# Reading a charged strand surface: antibody mutations against a PaaI family thioesterase

The target is a PaaI family thioesterase from an Acidobacteriota bacterium, and the binder is an antibody Fv made of a VH and a VL. The site poses a mixed chemical problem. Its strands set basic residues (R88, R92, R110, R132, K136) close to acidic ones (E111, E113, E120, E122), with greasy or aromatic patches such as I90, W108, L109, L116 and V118 between them. Loops add M1, T3, P4 and D40. A binder has to match charges of both signs and still bury some hydrophobic surface.

All structures and binding outcomes here are computed, not measured.

Target sequence: MPTPTQQHLEKCREREHPGCVACSPGKIPGLGLEFAVCDDGGVQAAFQCARIYQGYPGLLHGGVSSMLLDAAMANCLFAHDISALTARMILRYQLPVEIDQAATVRAWLREYEPPLYVLEAELEQNGRVLVRASGKFIDREQ

Starting design, VH and VL: VH: EVQLQESGPSLVKPSQTLSLTCSVTGDSITFGQLSWIRKFPGNKLEYMGYILQGSRIYYHPSLKSRISITRDTSKNQYYLQLNSVTTEDTATYYCARQFNGYWGQGTSVTVSS VL: DIVLTQSPATLSVTPGDSVSLSCRASQSVDDDLHWYQQKSHESPRLLIKYASIRQSGIPSRFSGSGSGTDFTLSINSVETEDFGMYFCQQRLDDPETFGGGTKLEIK

Modelled complex:
């Protein structure tokens, strides 16, 4: 399995997600996520929690949180040159996510045995983890 | 073929630090969950902690004041350090990539004066 | 901590018998429940992951079922090589925890 690199991430994302609502900035209006591979091999992106994404007053919509976390896990696989579909995702909403602030979404590979991949992700604000996710992904077959 | 092997002392005196190495061949340790598990006399298994990609580290609450798990990707090794050991730390220690079914053979550590 | 209670503690059977081992979780672990076999002086051997997925190389006489809090490992037609300890493990919540084990022994 390839070592995670920014080059793998960018090439794989362009190939597999050319019009993604979450991670194709400049091609489609959406969340505008730009993921970077970190020195520790995980991926992260910043997200401005603008009012347009509000659910309850002052709080980020829970569905938007799920999109951020799913995108992070998918891009973590792209960093390894893996394209896989989300088969299952479990979210834990531990604390509410506030609007009008930046958030950071991070993801990392927990388990690897092709065609199955298990990833985890966290959404944090101000150094606190607010939402956690675990996802099972299955290789795309061609 | 992936192989994990524990190495380190088999005898440690109380109050000293137990240091173990897991050497991994056939797979990279930069990603995936890298675990330490121990089995006490009497067949009780305890999950000690893990290190993951993304700087994710977890320690069992009962050990968190004295445990450290680290890795060196250039040597493809990861490490367990357990400080201030007592006779209650006598166990067989395993390193593992559990999801894949890859376990080291285990190393027996006795804590005794 | 999620407590896993395995029953029975000991099962005495004759080769050829079919058996079921129980693992009950103190709270839901969804499908994040895994089964191991451990023989004397050996490392744990992964049998079943995610409640029902048989690990590569594990004989088809082993199967797992259940979700949530109640899980079963089934062994159809026990063979002499199957005697030993069996542990369940949950990996949903930290700390990951193991059950106390079931000893499968010859009658």
């Amino acid at each position: 399995m390839p070592t995670p690199t920014q080059q793998h991430l960018e090439k794989c994302r362009e190939r597999e997600h050319p019009g993604c609502v979450a991670c194709s900035p400049g091609k489609i209006p959406g969340l505008g996520l730009e993921f970077a591979v970190c020195d520790d091999g995980g991926v992260q992106a910043a997200f401005q929690c603008a009012r347009i994404y509000q659910g309850y007053p002052g709080l980020l919509h829970g569905g938007v949180s799920s999109m951020l976390l799913d995108a992070a896990m998918a891009n973590c696989l792209f960093a390894h040159d893996i394209s896989a579909l989300t088969a299952r995702m479990i979210l834990r909403y531990q604390l509410p996510v506030e609007i009008d602030q930046a958030a950071t979404v991070r993801a990392w590979l927990r388990e690897y045995e092709p065609p199955l991949y298990v990833l985890e992700a966290e959404l944090e604000q101000n150094g606190r983890v607010l939402v956690r996710a675990s996802g099972k992904f299955i290789d795309r077959e061609q | 073929e992936v192989q994990l092997q524990e190495s380190g002392p088999s005898l440690v005196k109380p109050s000293q630090t137990l240091s173990l190495t897991c050497s991994v061949t056939g797979d990279s340790i930069t990603f995936g969950q890298l675990s330490w598990i121990r089995k006490f006399p009497g067949n009780k298994l305890e999950y000690m902690g893990y290190i993951l990609q993304g700087s994710r580290i977890y320690y069992h609450p009962s050990l968190k004041s004295r445990i450290s798990i680290t890795r060196d990707t250039s040597k493809n090794q990861y490490y367990l350090q357990l400080n201030s050991v007592t006779t209650e730390d006598t166990a067989t220690y395993y390193c593992a990539r559990q999801f894949n079914g890859y376990w080291g053979q285990g190393t027996s550590v006795t804590v005794s004066s | 901590d999620i407590v896993l209670t395995q029953s029975p503690a000991t099962l005495s059977v004759t080769p050829g018998d079919s058996v079921s081992l129980s693992c009950r979780a103190s709270q839901s672990v969804d499908d994040d429940l895994h089964w191991y076999q451990q023989k004397s002086h050996e490392s744990p051997r992964l049998l079943i992951k995610y409640a029902s997925i048989r690990q590569s190389g594990i004989p088809s006489r082993f199967s797992g079922s259940g979700s949530g809090t109640d899980f079963t490992l089934s062994i159809n037609s026990v063979e002499t090589e199957d005697f030993g300890m069996y542990f369940c493990q949950q990996r949903l919540d930290d700390p990951e925890t193991f059950g106390g084990g079931t000893k499968l022994e010859i009658k």

Numbering runs sequentially along each chain, so it may differ from standard antibody schemes. Each variant is compared with the baseline, meaning the best design so far, and replaces it only if it is predicted to bind better.

## 1. VH G54S

Give a verdict on VH G54S, in CDR-H2: tighter, looser, or same binding?

About the same, by prediction, so the baseline stays. G54 makes a backbone-to-backbone hydrogen bond with target D40. S54 loses that bond but packs against D40 instead. Serine is still small and polar, which may be why the exchange costs little.

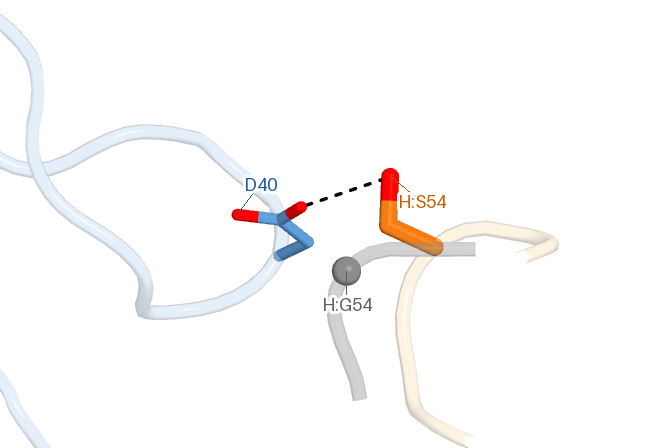
VH G54S beside target D40, with the old side chain in gray, the new one in orange and the target in blue; the old binder is laid onto the new pose. The close-ups each come from a single predicted structure, whose polar contacts are dashed; the text counts only contacts that most of the models share.

## 2. VH S55R

I'm tempted to drop VH S55R, also in CDR-H2, from the panel. Would that mean missing a better binder?

No, drop it; predicted binding falls by a large margin and the baseline stays. S55 hydrogen-bonds to target D40, partly through its own backbone, and packs against it. The model gives no reliable placement for R55, so the cause stays open. Arginine's bulk, where a small serine fits, is one possible reason.

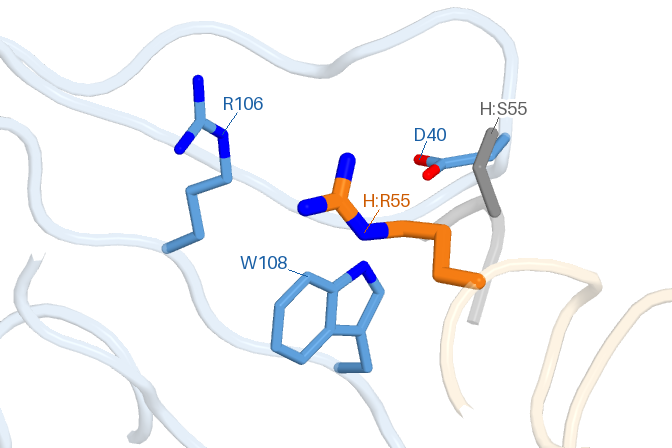
VH S55R, with target residues D40, R106 and W108.

## 3. VH F31L, G54I and F99Y

Would a variant with three VH mutations, F31L in CDR-H1, G54I in CDR-H2 and F99Y in CDR-H3, bind the target better or worse than the baseline?

Far worse, according to the prediction, and the baseline is unchanged. F31 packs against target M1, H80, L109 and Y112; G54 bonds to D40 through its backbone; F99 sits against E111, Y112, E113 and L116. None of the three replacements is placed reliably. The mutations arrive together, so the loss can't be assigned to any one of them.

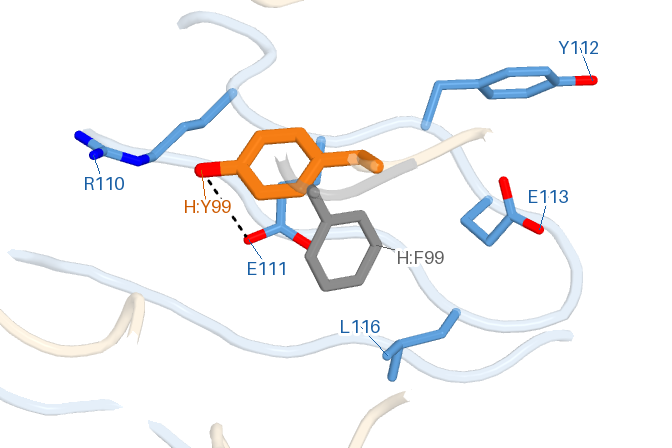
VH F99Y, with target residues R110, E111, Y112, E113 and L116.

## 4. VH R56A

May I ask you to tell me whether the VH R56A variant, mutated in CDR-H2, binds the target less or more avidly than the baseline?

Much less avidly, the model predicts, so the baseline stays. R56 forms a salt bridge with target E122 and packs on W108, although R132, another positive charge, is close by. Alanine has no charge and little surface to offer. Losing the salt bridge probably matters, though the new pose is too uncertain to confirm it.

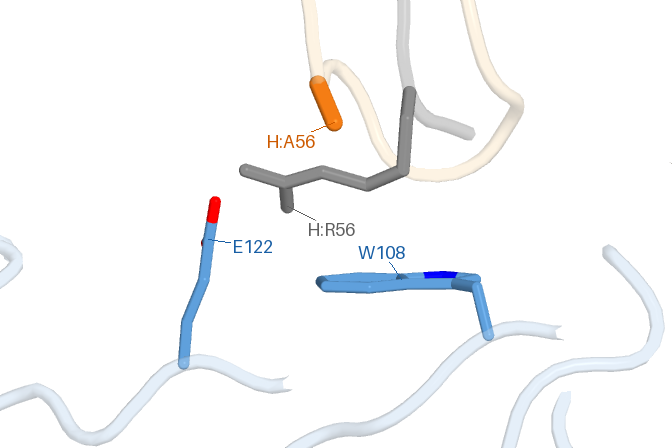
VH R56A, with target residues W108 and E122.

## 5. VL L92I

Does the VL L92I variant, mutated in CDR-L3, bind the target more tightly than the baseline does?

No, it is predicted to bind about as tightly, and the baseline stays. L92 makes only marginal contact with target R92, and I92 makes no lasting contact at all. Leucine and isoleucine are similar in size and greasiness, so a small effect is unsurprising. Elsewhere, VL Y50 gains a hydrogen bond to E111 while VH Q33 stops packing on R110.

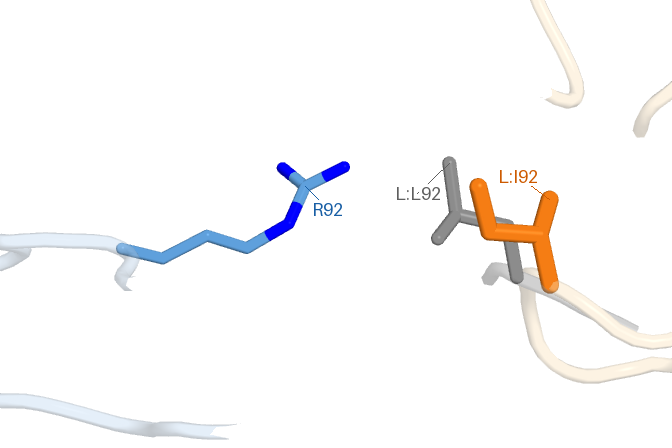
VL L92I, with target residue R92.

## 6. VH Q53H and N100Y with VL R91Y

Give a verdict on the combination of VH Q53H (CDR-H2), VH N100Y (CDR-H3) and VL R91Y (CDR-L3): tighter, looser, or same binding?

Much looser, by prediction; the baseline stays. Q53 hydrogen-bonds to H80 and to the backbone of target G41 and L109, N100 bonds to the backbone of Y112, and VL R91 forms a salt bridge with E111. Tyrosine can't replace that last positive charge, which may contribute. The new side chains are not placed dependably, and nothing here separates the three effects.

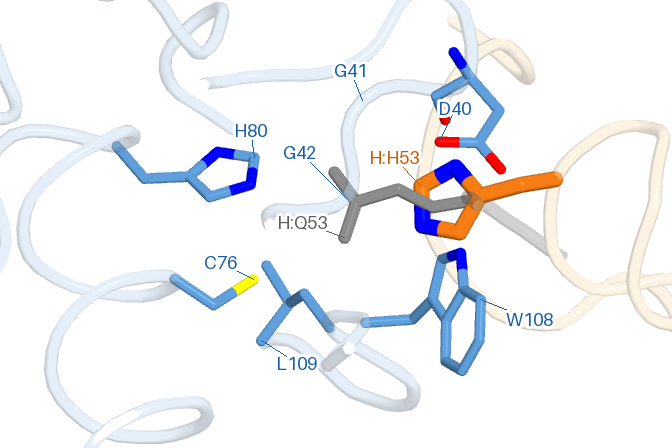
VH Q53H, with target residues D40, G41, G42, C76, H80, W108 and L109.

## 7. VH G54R

I'm tempted to drop VH G54R, in CDR-H2, from the panel. Would that mean missing a better binder?

No, drop it; binding is predicted to decline, and the baseline stays. The backbone bond from G54 to target D40 disappears. R54 does gain a salt bridge with D40, but it also comes near R106, and repulsion between the two positive charges may offset the gain. VH L52 and Q53 also lose some packing, on W108 and G41 respectively.

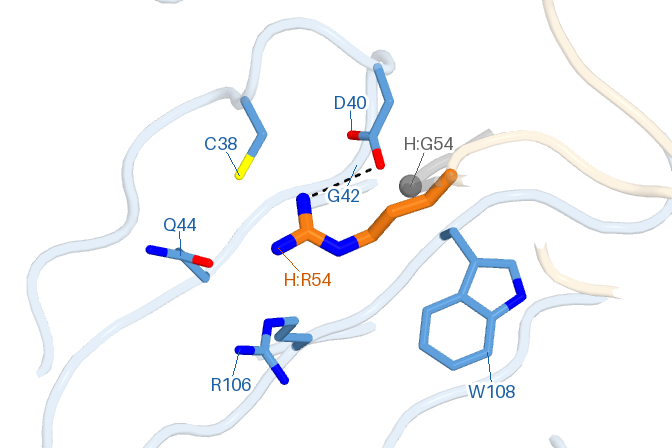
VH G54R, with target residues C38, D40, G42, Q44, R106 and W108.

## 8. VH Q53N, S55R and Q98L

Would a variant with VH Q53N and S55R in CDR-H2 and Q98L in CDR-H3 bind the target better or worse than the baseline?

Better, the model predicts, so all three mutations carry forward into a new baseline. The local contacts don't explain why: N53 and R55 make only marginal contacts, the hydrogen bonds of Q53 and S55 are gone, and position 98 has no steady target contact before or after. Gains appear elsewhere, with VH F31 reaching G41, VH F99 reaching V118 and VL Y50 reaching L116. S55R alone is predicted to be harmful, so its effect seems to depend on its companions, but which one matters is unresolved.

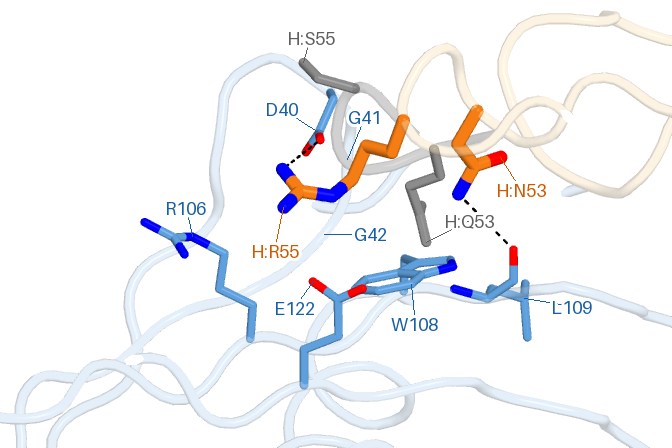
VH Q53N and S55R, with target residues D40, G41, G42, R106, W108, L109 and E122.

## 9. VH Q33A

May I ask you to tell me whether the VH Q33A variant, mutated in CDR-H1, binds the target less or more avidly than the baseline?

More avidly, by prediction, and A33 joins the baseline. Q33 bonds to target R110 through both its backbone and its side chain. A33 keeps the backbone bond and still packs on R110, giving up only the side-chain bond. Meanwhile VH Y50 gains a hydrogen bond to E120 and N53 gains one to the backbone of D40. The smaller side chain may make room for these contacts.

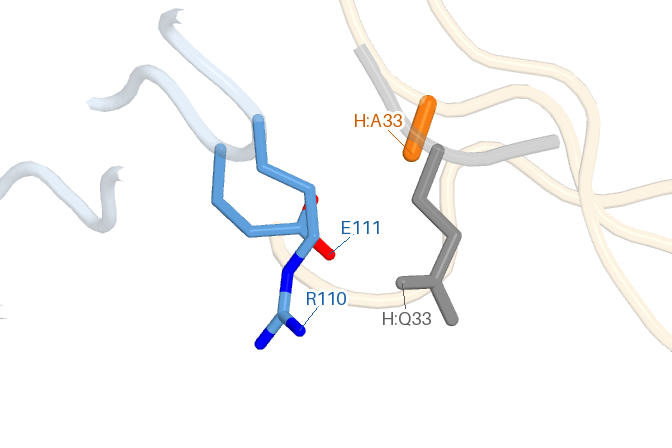
VH Q33A, with target residues R110 and E111.

## 10. VH L52A

Does the VH L52A variant, mutated in CDR-H2, bind the target more tightly than the baseline does?

No, it is predicted to bind far less tightly, so the baseline stays. L52 packs on target R110, whereas A52 makes no steady contact. Alanine is smaller and buries less greasy surface, the likeliest reason for the loss. A hydrogen bond from VL Q55 to E113 disappears too.

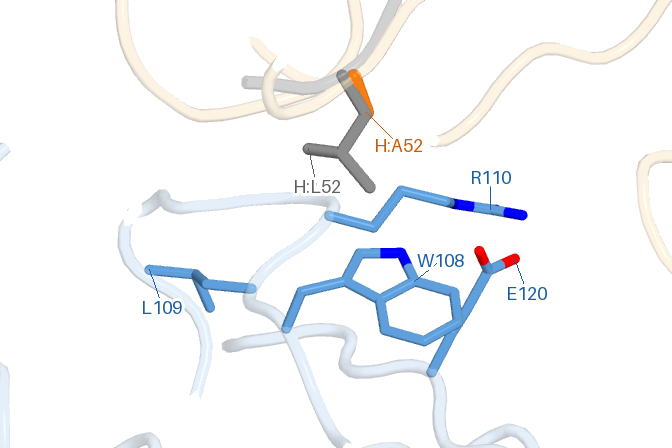
VH L52A, with target residues W108, L109, R110 and E120.

## 11. VH F31Y and L52A with VL D93E

Give a verdict on the combination of VH F31Y (CDR-H1), VH L52A (CDR-H2) and VL D93E (CDR-L3): tighter, looser, or same binding?

Much looser, according to the prediction; the baseline stays. F31 packs on target M1, T3, P4 and G41, while Y31 keeps M1 and P4 and adds D40. A52 touches W108 and L109 only lightly, and E93 keeps the salt bridge with R92. L52A is damaging by itself in the model, so it may account for much of the drop. The other two mutations can't be judged from this variant.

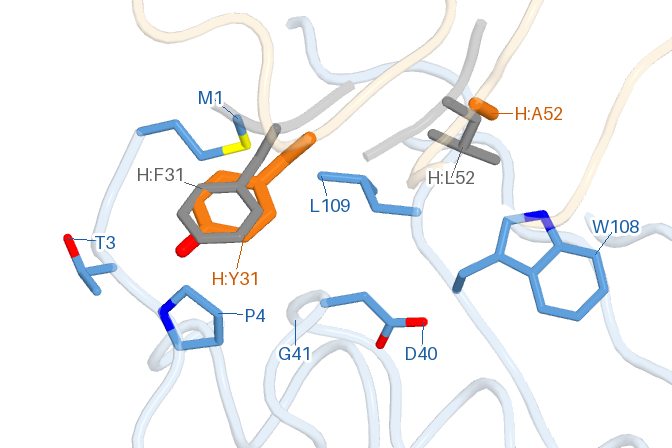
VH F31Y and L52A, with target residues M1, T3, P4, D40, G41, W108 and L109.

## 12. VH F31A

I'm tempted to drop VH F31A, in CDR-H1, from the panel. Would that mean missing a better binder?

No, drop it; predicted binding is far worse, and the baseline stays. F31 lies across target M1, T3, P4 and G41, but A31 reaches only M1. Losing a large aromatic surface is the probable reason, and here no other mutation clouds the reading.

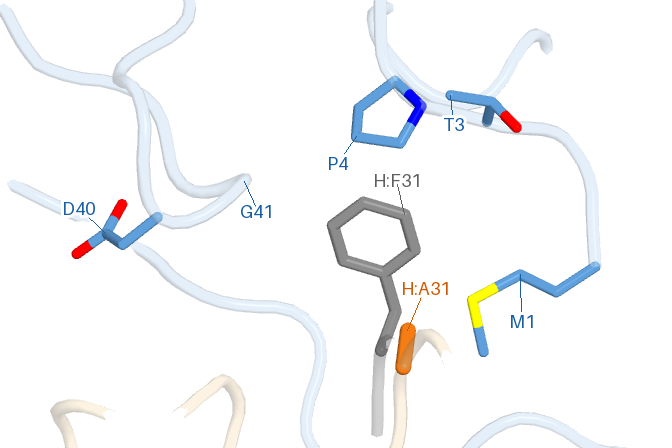
VH F31A, with target residues M1, T3, P4, D40 and G41.

## 13. VL D30L

Would the VL D30L variant, mutated in CDR-L1, bind the target better or worse than the baseline?

Neither; the two are predicted to be about equal, and the baseline stays. D30 forms a salt bridge with target R88, which L30 only grazes. VL D31 and D32 also form salt bridges with R88 in the baseline, so the negative charge at position 30 may be redundant.

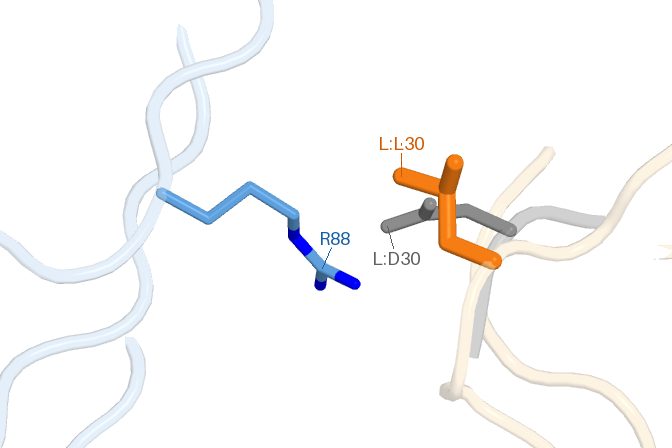
VL D30L, with target residue R88.

## 14. VH N53Y

May I ask you to tell me whether the VH N53Y variant, mutated in CDR-H2, binds the target less or more avidly than the baseline?

Far less avidly, the model predicts, so the baseline stays. N53 hydrogen-bonds to the backbone of target D40. Y53 packs on D40, G41 and W108 and bonds to H80, so it makes more local contacts, not fewer. However, VH F31 loses G41 and VL Q55 loses E113. Tyrosine's bulk may disturb its surroundings, but the contacts don't settle it.

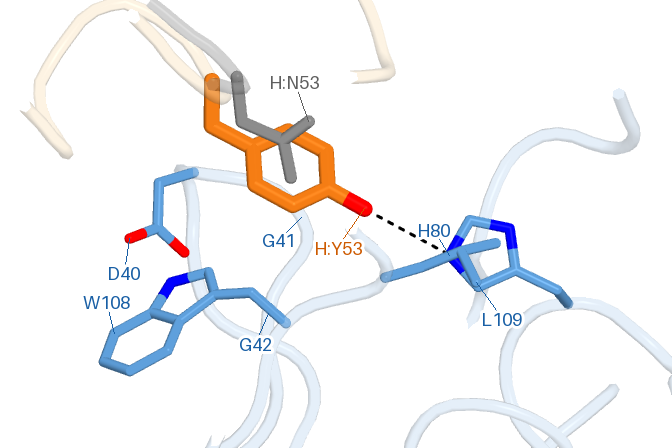
VH N53Y, with target residues D40, G41, G42, H80, W108 and L109.

## 15. VH F31Y and L52A with VL D30L

Does a variant combining VH F31Y (CDR-H1), VH L52A (CDR-H2) and VL D30L (CDR-L1) bind the target more tightly than the baseline does?

No, it is predicted to bind much less tightly, and the baseline stays. Y31 packs on target M1, P4 and H80, A52 loses R110, and L30 swaps its salt bridge with R88 for packing on I90. VH R56 also loses its salt bridge with E120. L52A is again the likeliest contributor, since it is harmful alone while D30L alone is neutral in the model.

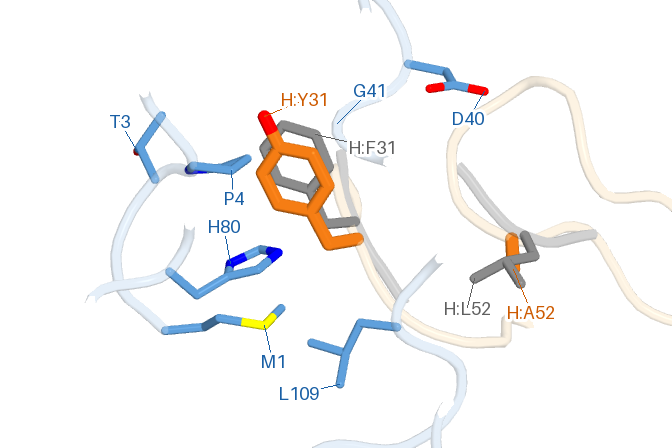
VH F31Y and L52A, with target residues M1, T3, P4, D40, G41, H80 and L109.

## 16. VL D93W

Give a verdict on VL D93W, in CDR-L3: tighter, looser, or same binding?

About the same, by prediction; the baseline stays. D93 forms a salt bridge with target R92, and W93 packs against that same arginine. Aromatic rings can sit favorably against positive charges, which may compensate for the lost salt bridge.

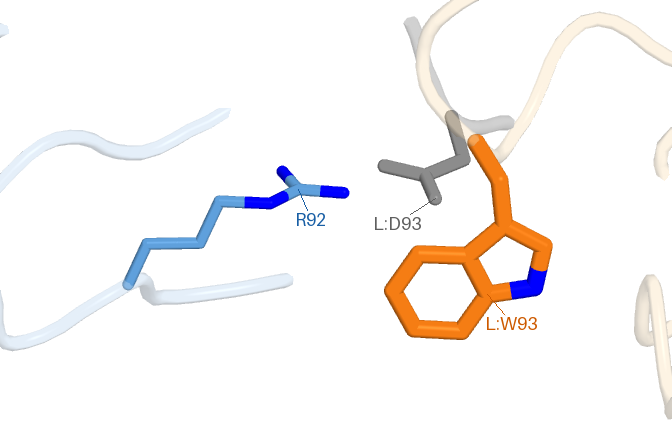
VL D93W, with target residue R92.

## 17. VL D32E

I'm tempted to drop VL D32E, in CDR-L1, from the panel. Would that mean missing a better binder?

No, drop it; binding is predicted to decline sharply, and the baseline stays. Yet E32 keeps the salt bridge with target R88 and even packs on it. The one listed loss is the hydrogen bond from VL Q55 to E113, which hardly explains so large a drop. Glutamate's extra length may fit poorly here, but that is a guess.

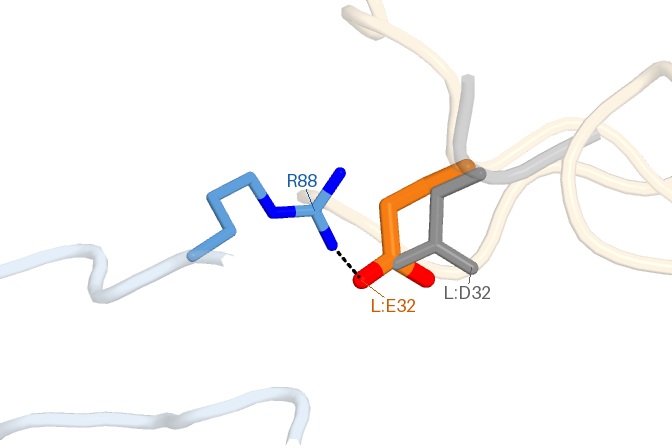
VL D32E, with target residue R88.

## Which design comes out on top?

The best design is the baseline set by Q33A. It carries four VH mutations, Q33A, Q53N, S55R and Q98L, with VL unchanged, and is predicted to bind far better than the starting design.

Final design, VH and VL: VH: EVQLQESGPSLVKPSQTLSLTCSVTGDSITFGALSWIRKFPGNKLEYMGYILNGRRIYYHPSLKSRISITRDTSKNQYYLQLNSVTTEDTATYYCARLFNGYWGQGTSVTVSS VL: DIVLTQSPATLSVTPGDSVSLSCRASQSVDDDLHWYQQKSHESPRLLIKYASIRQSGIPSRFSGSGSGTDFTLSINSVETEDFGMYFCQQRLDDPETFGGGTKLEIK

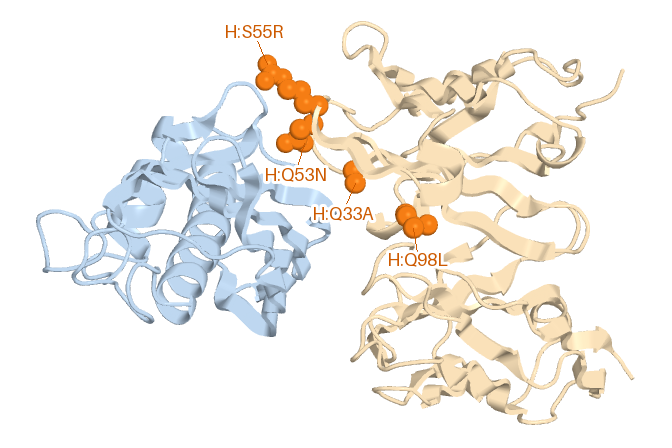
The whole final complex, with the target in pale blue, the binder in pale orange and the side chains that differ from the start as orange spheres.

## What does this target want from a binder?

The predictions favor a large aromatic residue at VH 31, against M1, T3, P4 and G41. Phenylalanine serves well and alanine does not; tyrosine is tested only alongside L52A, so it remains undecided. They also favor a leucine-sized greasy side chain at VH 52, against R110, and a positive charge at VH 56, facing E120 and E122 beside W108.

Near D40 and R110, restraint pays. Alanine at VH 33 is preferred to glutamine. At VH 54, glycine or serine is tolerated, while arginine is worse. Asparagine suits VH 53 better than tyrosine does. Arginine at VH 55 is acceptable only in the company of N53 and L98, and their separate contributions are unknown.

On VL, aspartate at position 32 looks important near R88, and even glutamate is a poor substitute. Positions 30, 92 and 93 are more forgiving of the single changes tried. VH F99, VH N100 and VL R91 make plausible contacts, but they are mutated only in combinations, so their individual worth is unproven.

The things to avoid are trimming the side chains at VH 31, 52 or 56, adding bulk at VH 53, and placing a positive charge at VH 54 near R106. A new contact is also no guarantee: N53Y and D32E both gain packing, and both are predicted to bind far worse.